# Nanobody side chains at the surface of Oncomodulin-1

The starting design was a 115-residue nanobody that sat with all three CDR loops against Oncomodulin-1, a small calcium-binding protein. Numbering runs sequentially along each chain, not by an antibody scheme.

Target: MSITDVLSADDIAAALQECRDPDTFEPQKFFQTSGLSKMSANQVKDVFRFIDNDQSGYLDEEELKFFLQKFESGARELTESETKSLMAAADNDGDGKIGAEEFQEMVHS

Starting nanobody: EVQLVESGGGLVQTGDSLRLSCAASGSLFEVLSMAWFRQAPGKQRELVARVFGSGRTKYADFAKVRFTISRDTAKQTVYLQMSSLRPEDTAVYYCAVRTIGGLYWGQGTQVTVSS

This is the structural model for those sequences.
Amino acid sequence: MSITDVLSADDIAAALQECRDPDTFEPQKFFQTSGLSKMSANQVKDVFRFIDNDQSGYLDEEELKFFLQKFESGARELTESETKSLMAAADNDGDGKIGAEEFQEMVHS
Amino acid sequence: EVQLVESGGGLVQTGDSLRLSCAASGSLFEVLSMAWFRQAPGKQRELVARVFGSGRTKYADFAKVRFTISRDTAKQTVYLQMSSLRPEDTAVYYCAVRTIGGLYWGQGTQVTVSS
């Protein structure tokens, strides 16, 4: 199953280009440019389940550094600073895990 | 589980227009994208156009000018408006739906364009 069946490859490429340099990732800009923020809440939750590779129901900090690679395997890792900022912005429960609800809320914030 | 009902195919003349439609029902998951593919005799199935959940569309090069994909989200229906049809557009046209559960295909509708 390819993410490019769900989001336009051109939109993904544009979103990744905007944050290709370390410490330039801005979550809301990425969600807007990739088209993810234009999908419905339920569609976004389904995309989360697709990118949750091990089907654990959550992303933790270790997996989160590979966030961009879920959209393109050759993409860079997030820096430690970017990873911690993303976790802090999304982790409403403070449990160190991002679930589908938290992901959707972040995408549409 | 996902049921796709296609319609609109037929025999037409060069230069004619046709509108294909495909209604999706029965899905347990959200429809993440909808598409049309075609398969001409002796050729591989190829993408014609796709509409993504974002509203973005993508067209094959041969379709960019003459075909328009659109959707009615409330009815979970996708359309393909084909204009200026040519004999090389003759093919079976298939509706496809992407969900988290998989990729689902319709039975196909024949489009035949005579010279």

In CDR2, F52 lay across target residues D5 to S8, while R50 and R56 formed salt bridges with the target's D5 and D11. CDR1 met the helix carrying N42, Q43 and D46, and its S33 hydrogen-bonded to the backbone of D5. From CDR3, R98 also paired with D5, and I100 leaned on the target's F50.

Nothing was measured in a lab: every structure and outcome here came from a computer prediction. Each step was made on the best design so far and compared with it.

## CDR2 and the target's N-terminal region

The first step changed G to S at position 53, and the design ranked far worse. The glycine had only grazed the target's V6, K38, M39 and Q43, and with serine the complex could not be modelled reliably. The loop may have needed glycine's flexibility, or lacked room for a side chain.

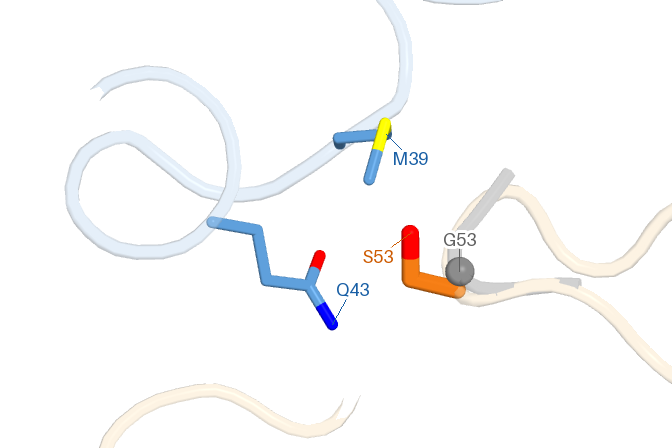
G to S at position 53, laid onto the earlier pose near M39 and Q43, with the old residue gray, the new one orange and target residues blue. Only one of the repeated predictions is pictured each time, with dashes for its possible hydrogen bonds; the description keeps to bonds found in a majority of the models.

Changing R to S at position 56 gave a better predicted binder. Arginine had rested against the target's S8 and formed a salt bridge with D11, whereas serine simply hydrogen-bonded to D11. A short hydroxyl side chain may have satisfied that carboxylate without the cost of pinning down a long, flexible one. S56 was carried forward.

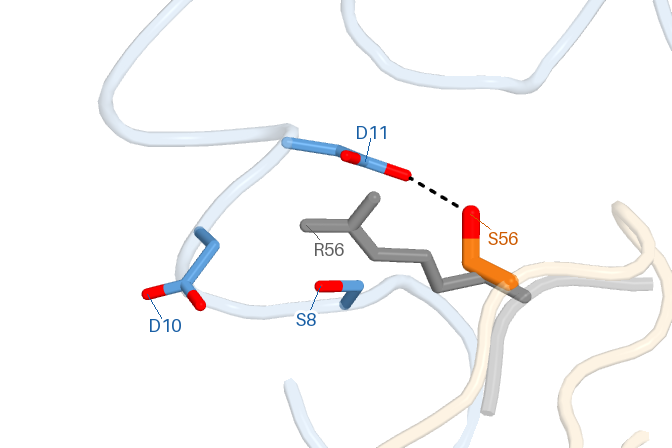
R to S at position 56, with target S8, D10 and D11.

With G to L at position 53, computed binding fell sharply. Glycine's light contact with the target gave way to an uncertain placement of the nanobody. As with serine, crowding or a strained loop was a plausible cause.

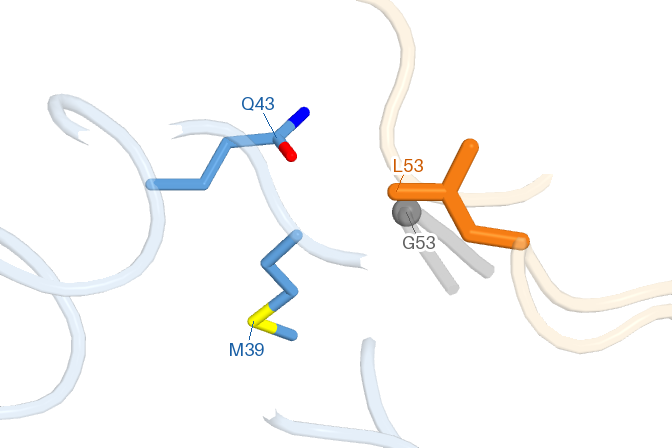
G to L at position 53, with target M39 and Q43.

Next came F to R at position 52, which ranked much worse. The ring had covered the target's D5, V6, L7 and S8, and no dependable arrangement emerged with arginine. Although D5 offered an opposite charge, this stretch seemed to suit a flat, nonpolar face.

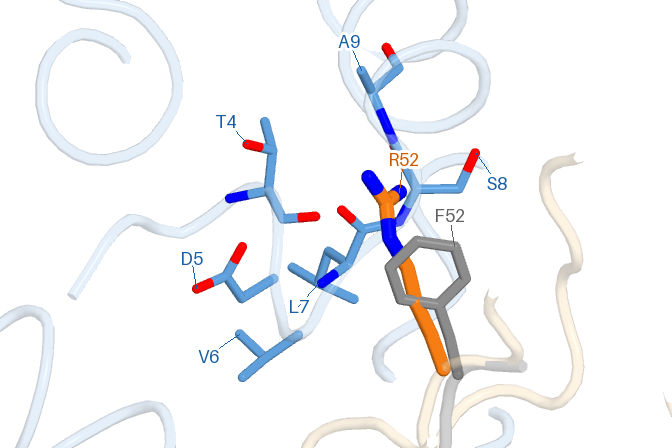
F to R at position 52, laid onto the earlier pose beside target T4 to A9.

One step combined F to L at position 52, R to N at position 98 and T to I at position 99, producing a far poorer predicted binder. Beforehand, F52 had covered D5 to S8, R98 had touched M1 and paired with D5, and T99 had brushed M1. The variant's placement was too uncertain to read, and the loss could not be assigned to any one change.

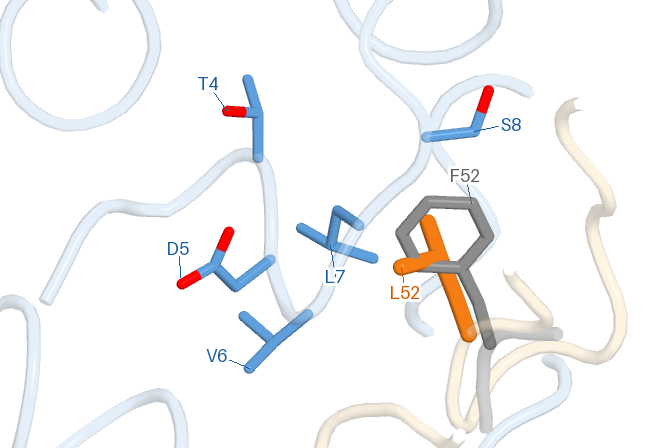
F to L at position 52, laid onto the earlier pose beside target T4 to S8.

## Around the target's N42, Q43 and G35

Swapping E to K at position 30 sent computed binding steeply down. The glutamate had lain against the target's N42 and D46. Lysine might have been expected to suit the acidic D46, yet no reliable complex resulted, and the contacts did not explain why.

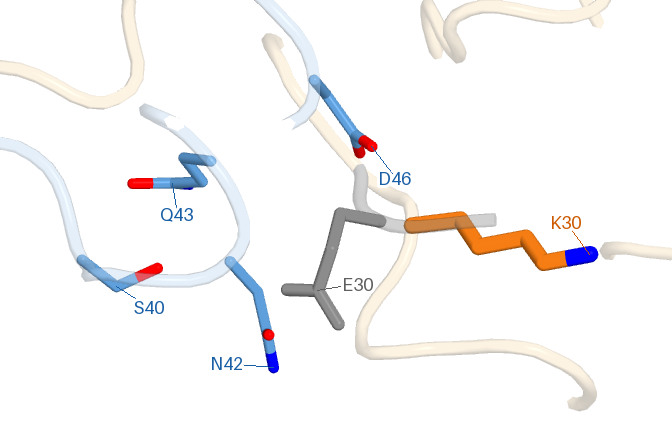
E to K at position 30, with target S40, N42, Q43 and D46.

The design with S to I at position 54 ranked far worse. Serine had sat against G35 in a target loop, and isoleucine left the docking unresolved. A branched, greasy side chain may have been too bulky for so close an approach.

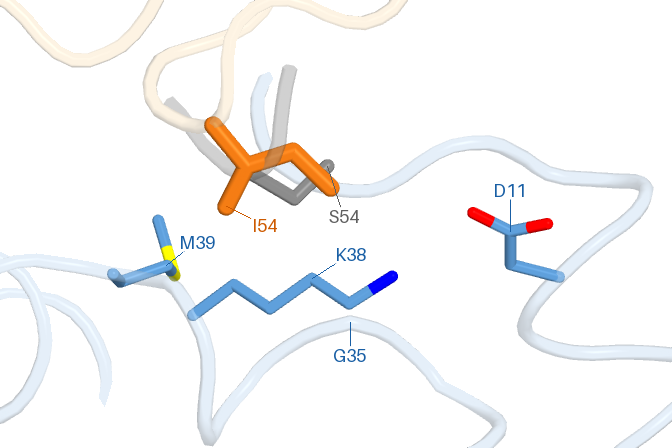
S to I at position 54, with target D11, G35, K38 and M39.

After V to L at position 31, the ranking was about the same. Both residues hydrogen-bonded to the target's Q43 through their backbone, which probably explained why the side chain mattered little. Valine stayed.

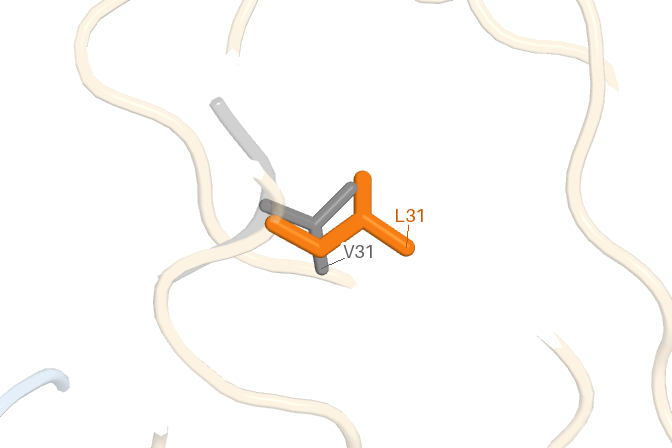
V to L at position 31, with no target residue close enough to draw.

## Position 56 and CDR3

Changing S to L at position 56 made a much poorer predicted binder. Serine had donated a hydrogen bond to the target's D11, which leucine's side chain cannot do, and the variant found no convincing fit.

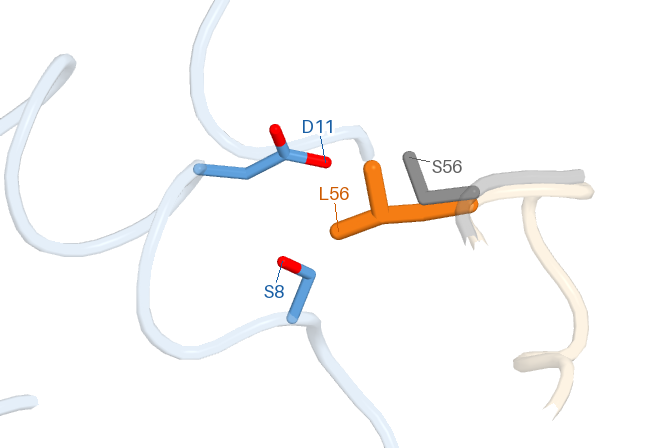
S to L at position 56, laid onto the earlier pose near target S8 and D11.

Computed binding also dropped a long way with S to Y at position 56. Tyrosine has a hydroxyl, but carries it at the end of a large ring, and no trustworthy complex replaced the one with serine bonded to D11. Reach and size apparently mattered along with polarity.

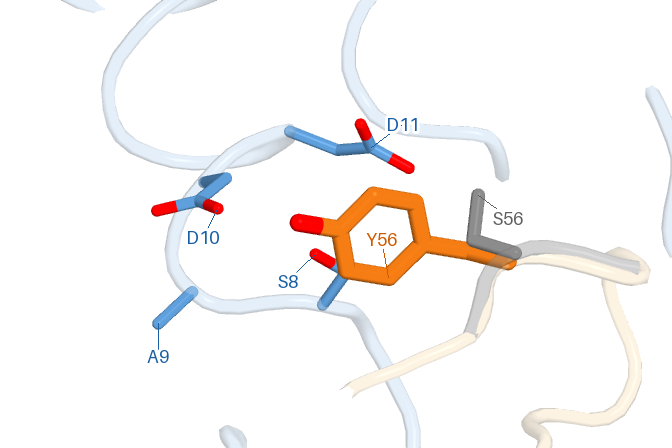
S to Y at position 56, laid onto the earlier pose near target S8 to D11.

The step from L to E at position 103 ranked better. Neither residue kept a steady contact with the target, and elsewhere the nanobody's E30 lost its contact with D46. The contacts did not account for the gain, though an indirect effect on CDR3 was possible. E103 joined S56 in the best design so far.

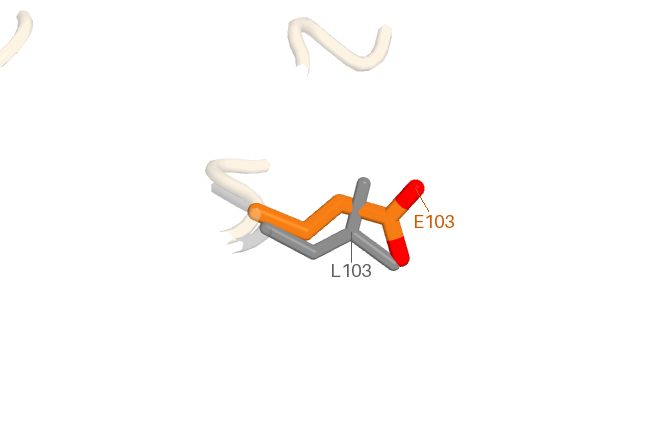
L to E at position 103, with no target residue close enough to draw.

## Positions 52 and 53

With F to H at position 52, the design ranked far worse. Histidine still lay against the target's V6, L7 and S8 but no longer against D5. Its smaller, more polar ring probably covered this stretch less well.

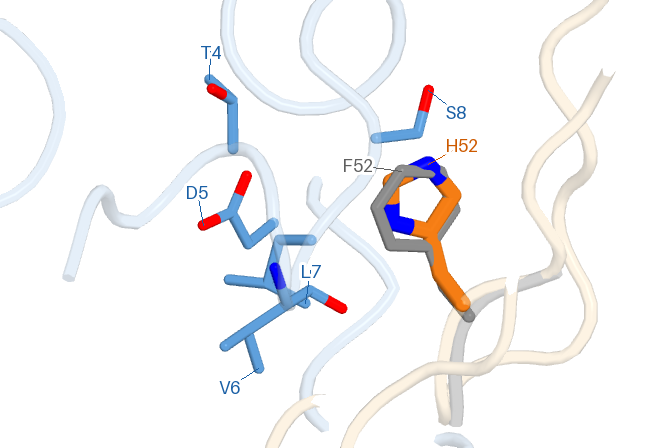
F to H at position 52, with target T4 to S8.

Changing F to I at position 52 pushed computed binding far down. The ring's contact with D5 to S8 was replaced by an unreliable docking. Isoleucine is nonpolar but neither broad nor flat, so hydrophobicity alone seemed insufficient.

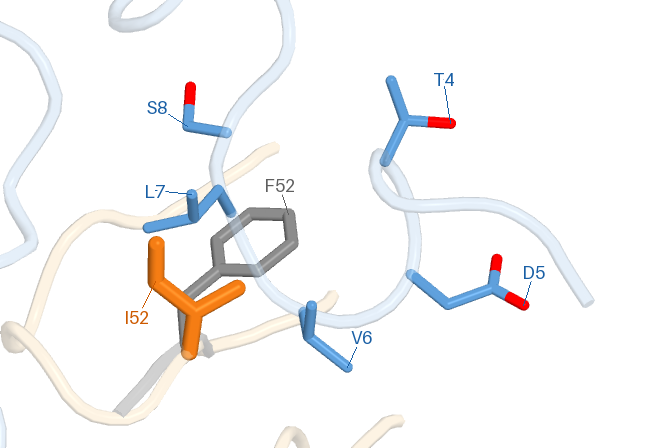
F to I at position 52, laid onto the earlier pose beside target T4 to S8.

F to R at position 52, now in the design carrying E103, again gave a far poorer predicted binder. As before, no credible complex formed once the ring over D5 to S8 was gone.

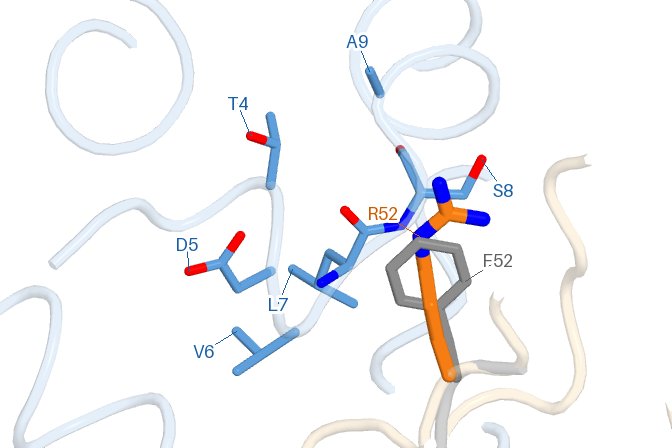
F to R at position 52, laid onto the earlier pose near target T4 to A9.

A change of G to F at position 53 ranked much worse. Where glycine had just skimmed the surface, the ring pressed against the target's M39 and Q43, and the nanobody's E30 gained contact with Q43. Added contact did not help. Serine, leucine and phenylalanine had all fared badly, suggesting a need for glycine's small size or backbone freedom.

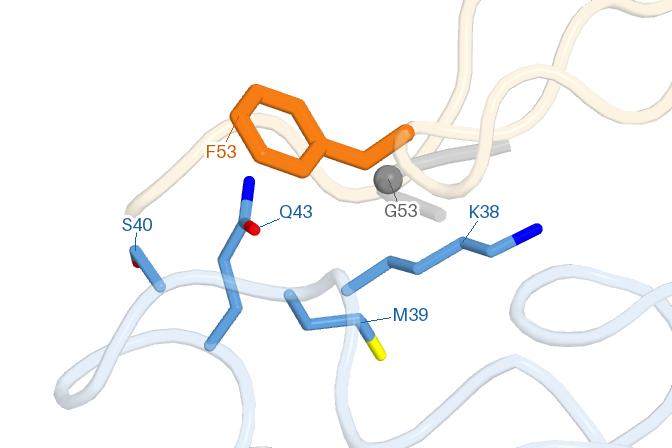
G to F at position 53, with target K38, M39, S40 and Q43.

## Across the CDR loops

Computed binding went up when E to H at position 30, V to I at position 31 and R to N at position 98 were made together. H30 kept the contact with the target's N42, and I31 kept the backbone hydrogen bond to Q43. N98 touched M1 but not D5, which R98 had also reached, while the nanobody's R50 regained a salt bridge with D5. Perhaps D5 was better served by one arginine than two, but no change was isolated. All three were carried forward.

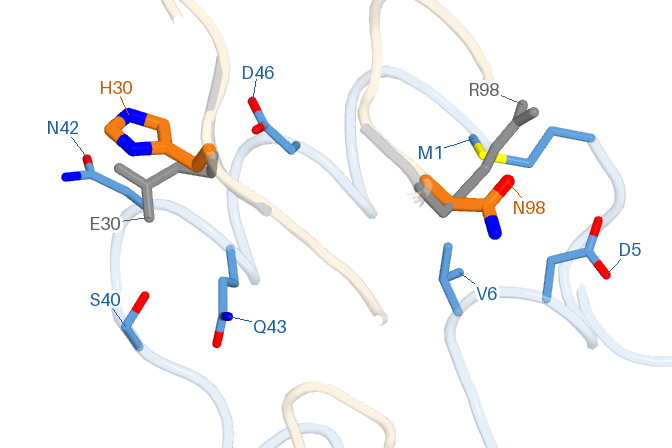
R to N at position 98 and E to H at position 30, with target M1, D5, N42, Q43 and D46.

Combining H to E at position 30, S to R at position 56 and E to R at position 103 ranked far worse. E30 extended histidine's N42 contact to Q43 and D46, with a backbone hydrogen bond to D46. R56 touched S8 and replaced serine's hydrogen bond to D11 with a salt bridge. Position 103, previously without a steady contact, now paired with D5, but the nanobody's I100 lost the target's F50. The new salt bridges may not have repaid that nonpolar loss. Arginine at 56 had already ranked below serine, but its share here could not be separated.

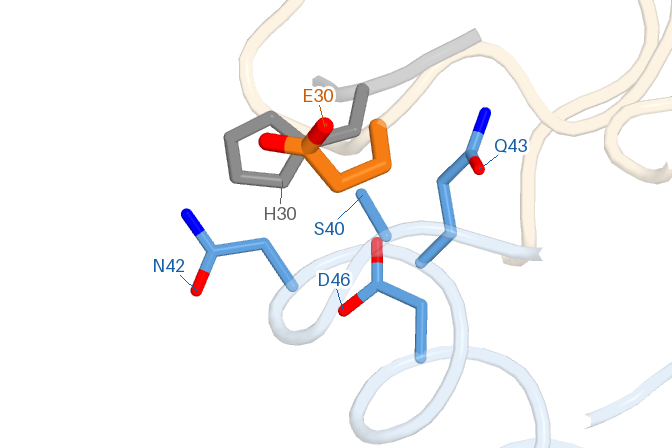
H to E at position 30, with target S40, N42, Q43 and D46.

## The resulting interface

The best design overall carried H30, I31, S56, N98 and E103. It ranked far better than the start, and its interface was predicted with confidence.

Final nanobody: EVQLVESGGGLVQTGDSLRLSCAASGSLFHILSMAWFRQAPGKQRELVARVFGSGSTKYADFAKVRFTISRDTAKQTVYLQMSSLRPEDTAVYYCAVNTIGGEYWGQGTQVTVSS

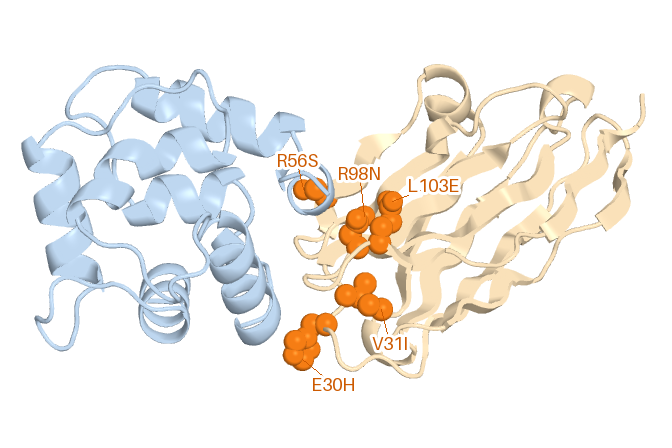
The whole final complex, with the target pale blue, the nanobody pale orange and side chains that differ from the start as orange spheres.

The predictions favored a CDR2 with phenylalanine at 52 over the target's D5 to S8, glycine at 53, a small serine at 54 against G35, and a short hydrogen-bond donor at 56 for D11. The nanobody's R50 and S33 held D5, L32 lay against V6, Q43 and D46, and I100 met D46, R49 and F50, although those four positions were never varied.

Position 31 bonded through its backbone and tolerated similar aliphatic residues. H30 and N98 were favored only as part of a group, and E103 without a direct contact. The predictions argued against replacing F52 or G53, adding bulk at 54 or 56, putting lysine at 30, and adding arginines merely because acidic target residues lay nearby.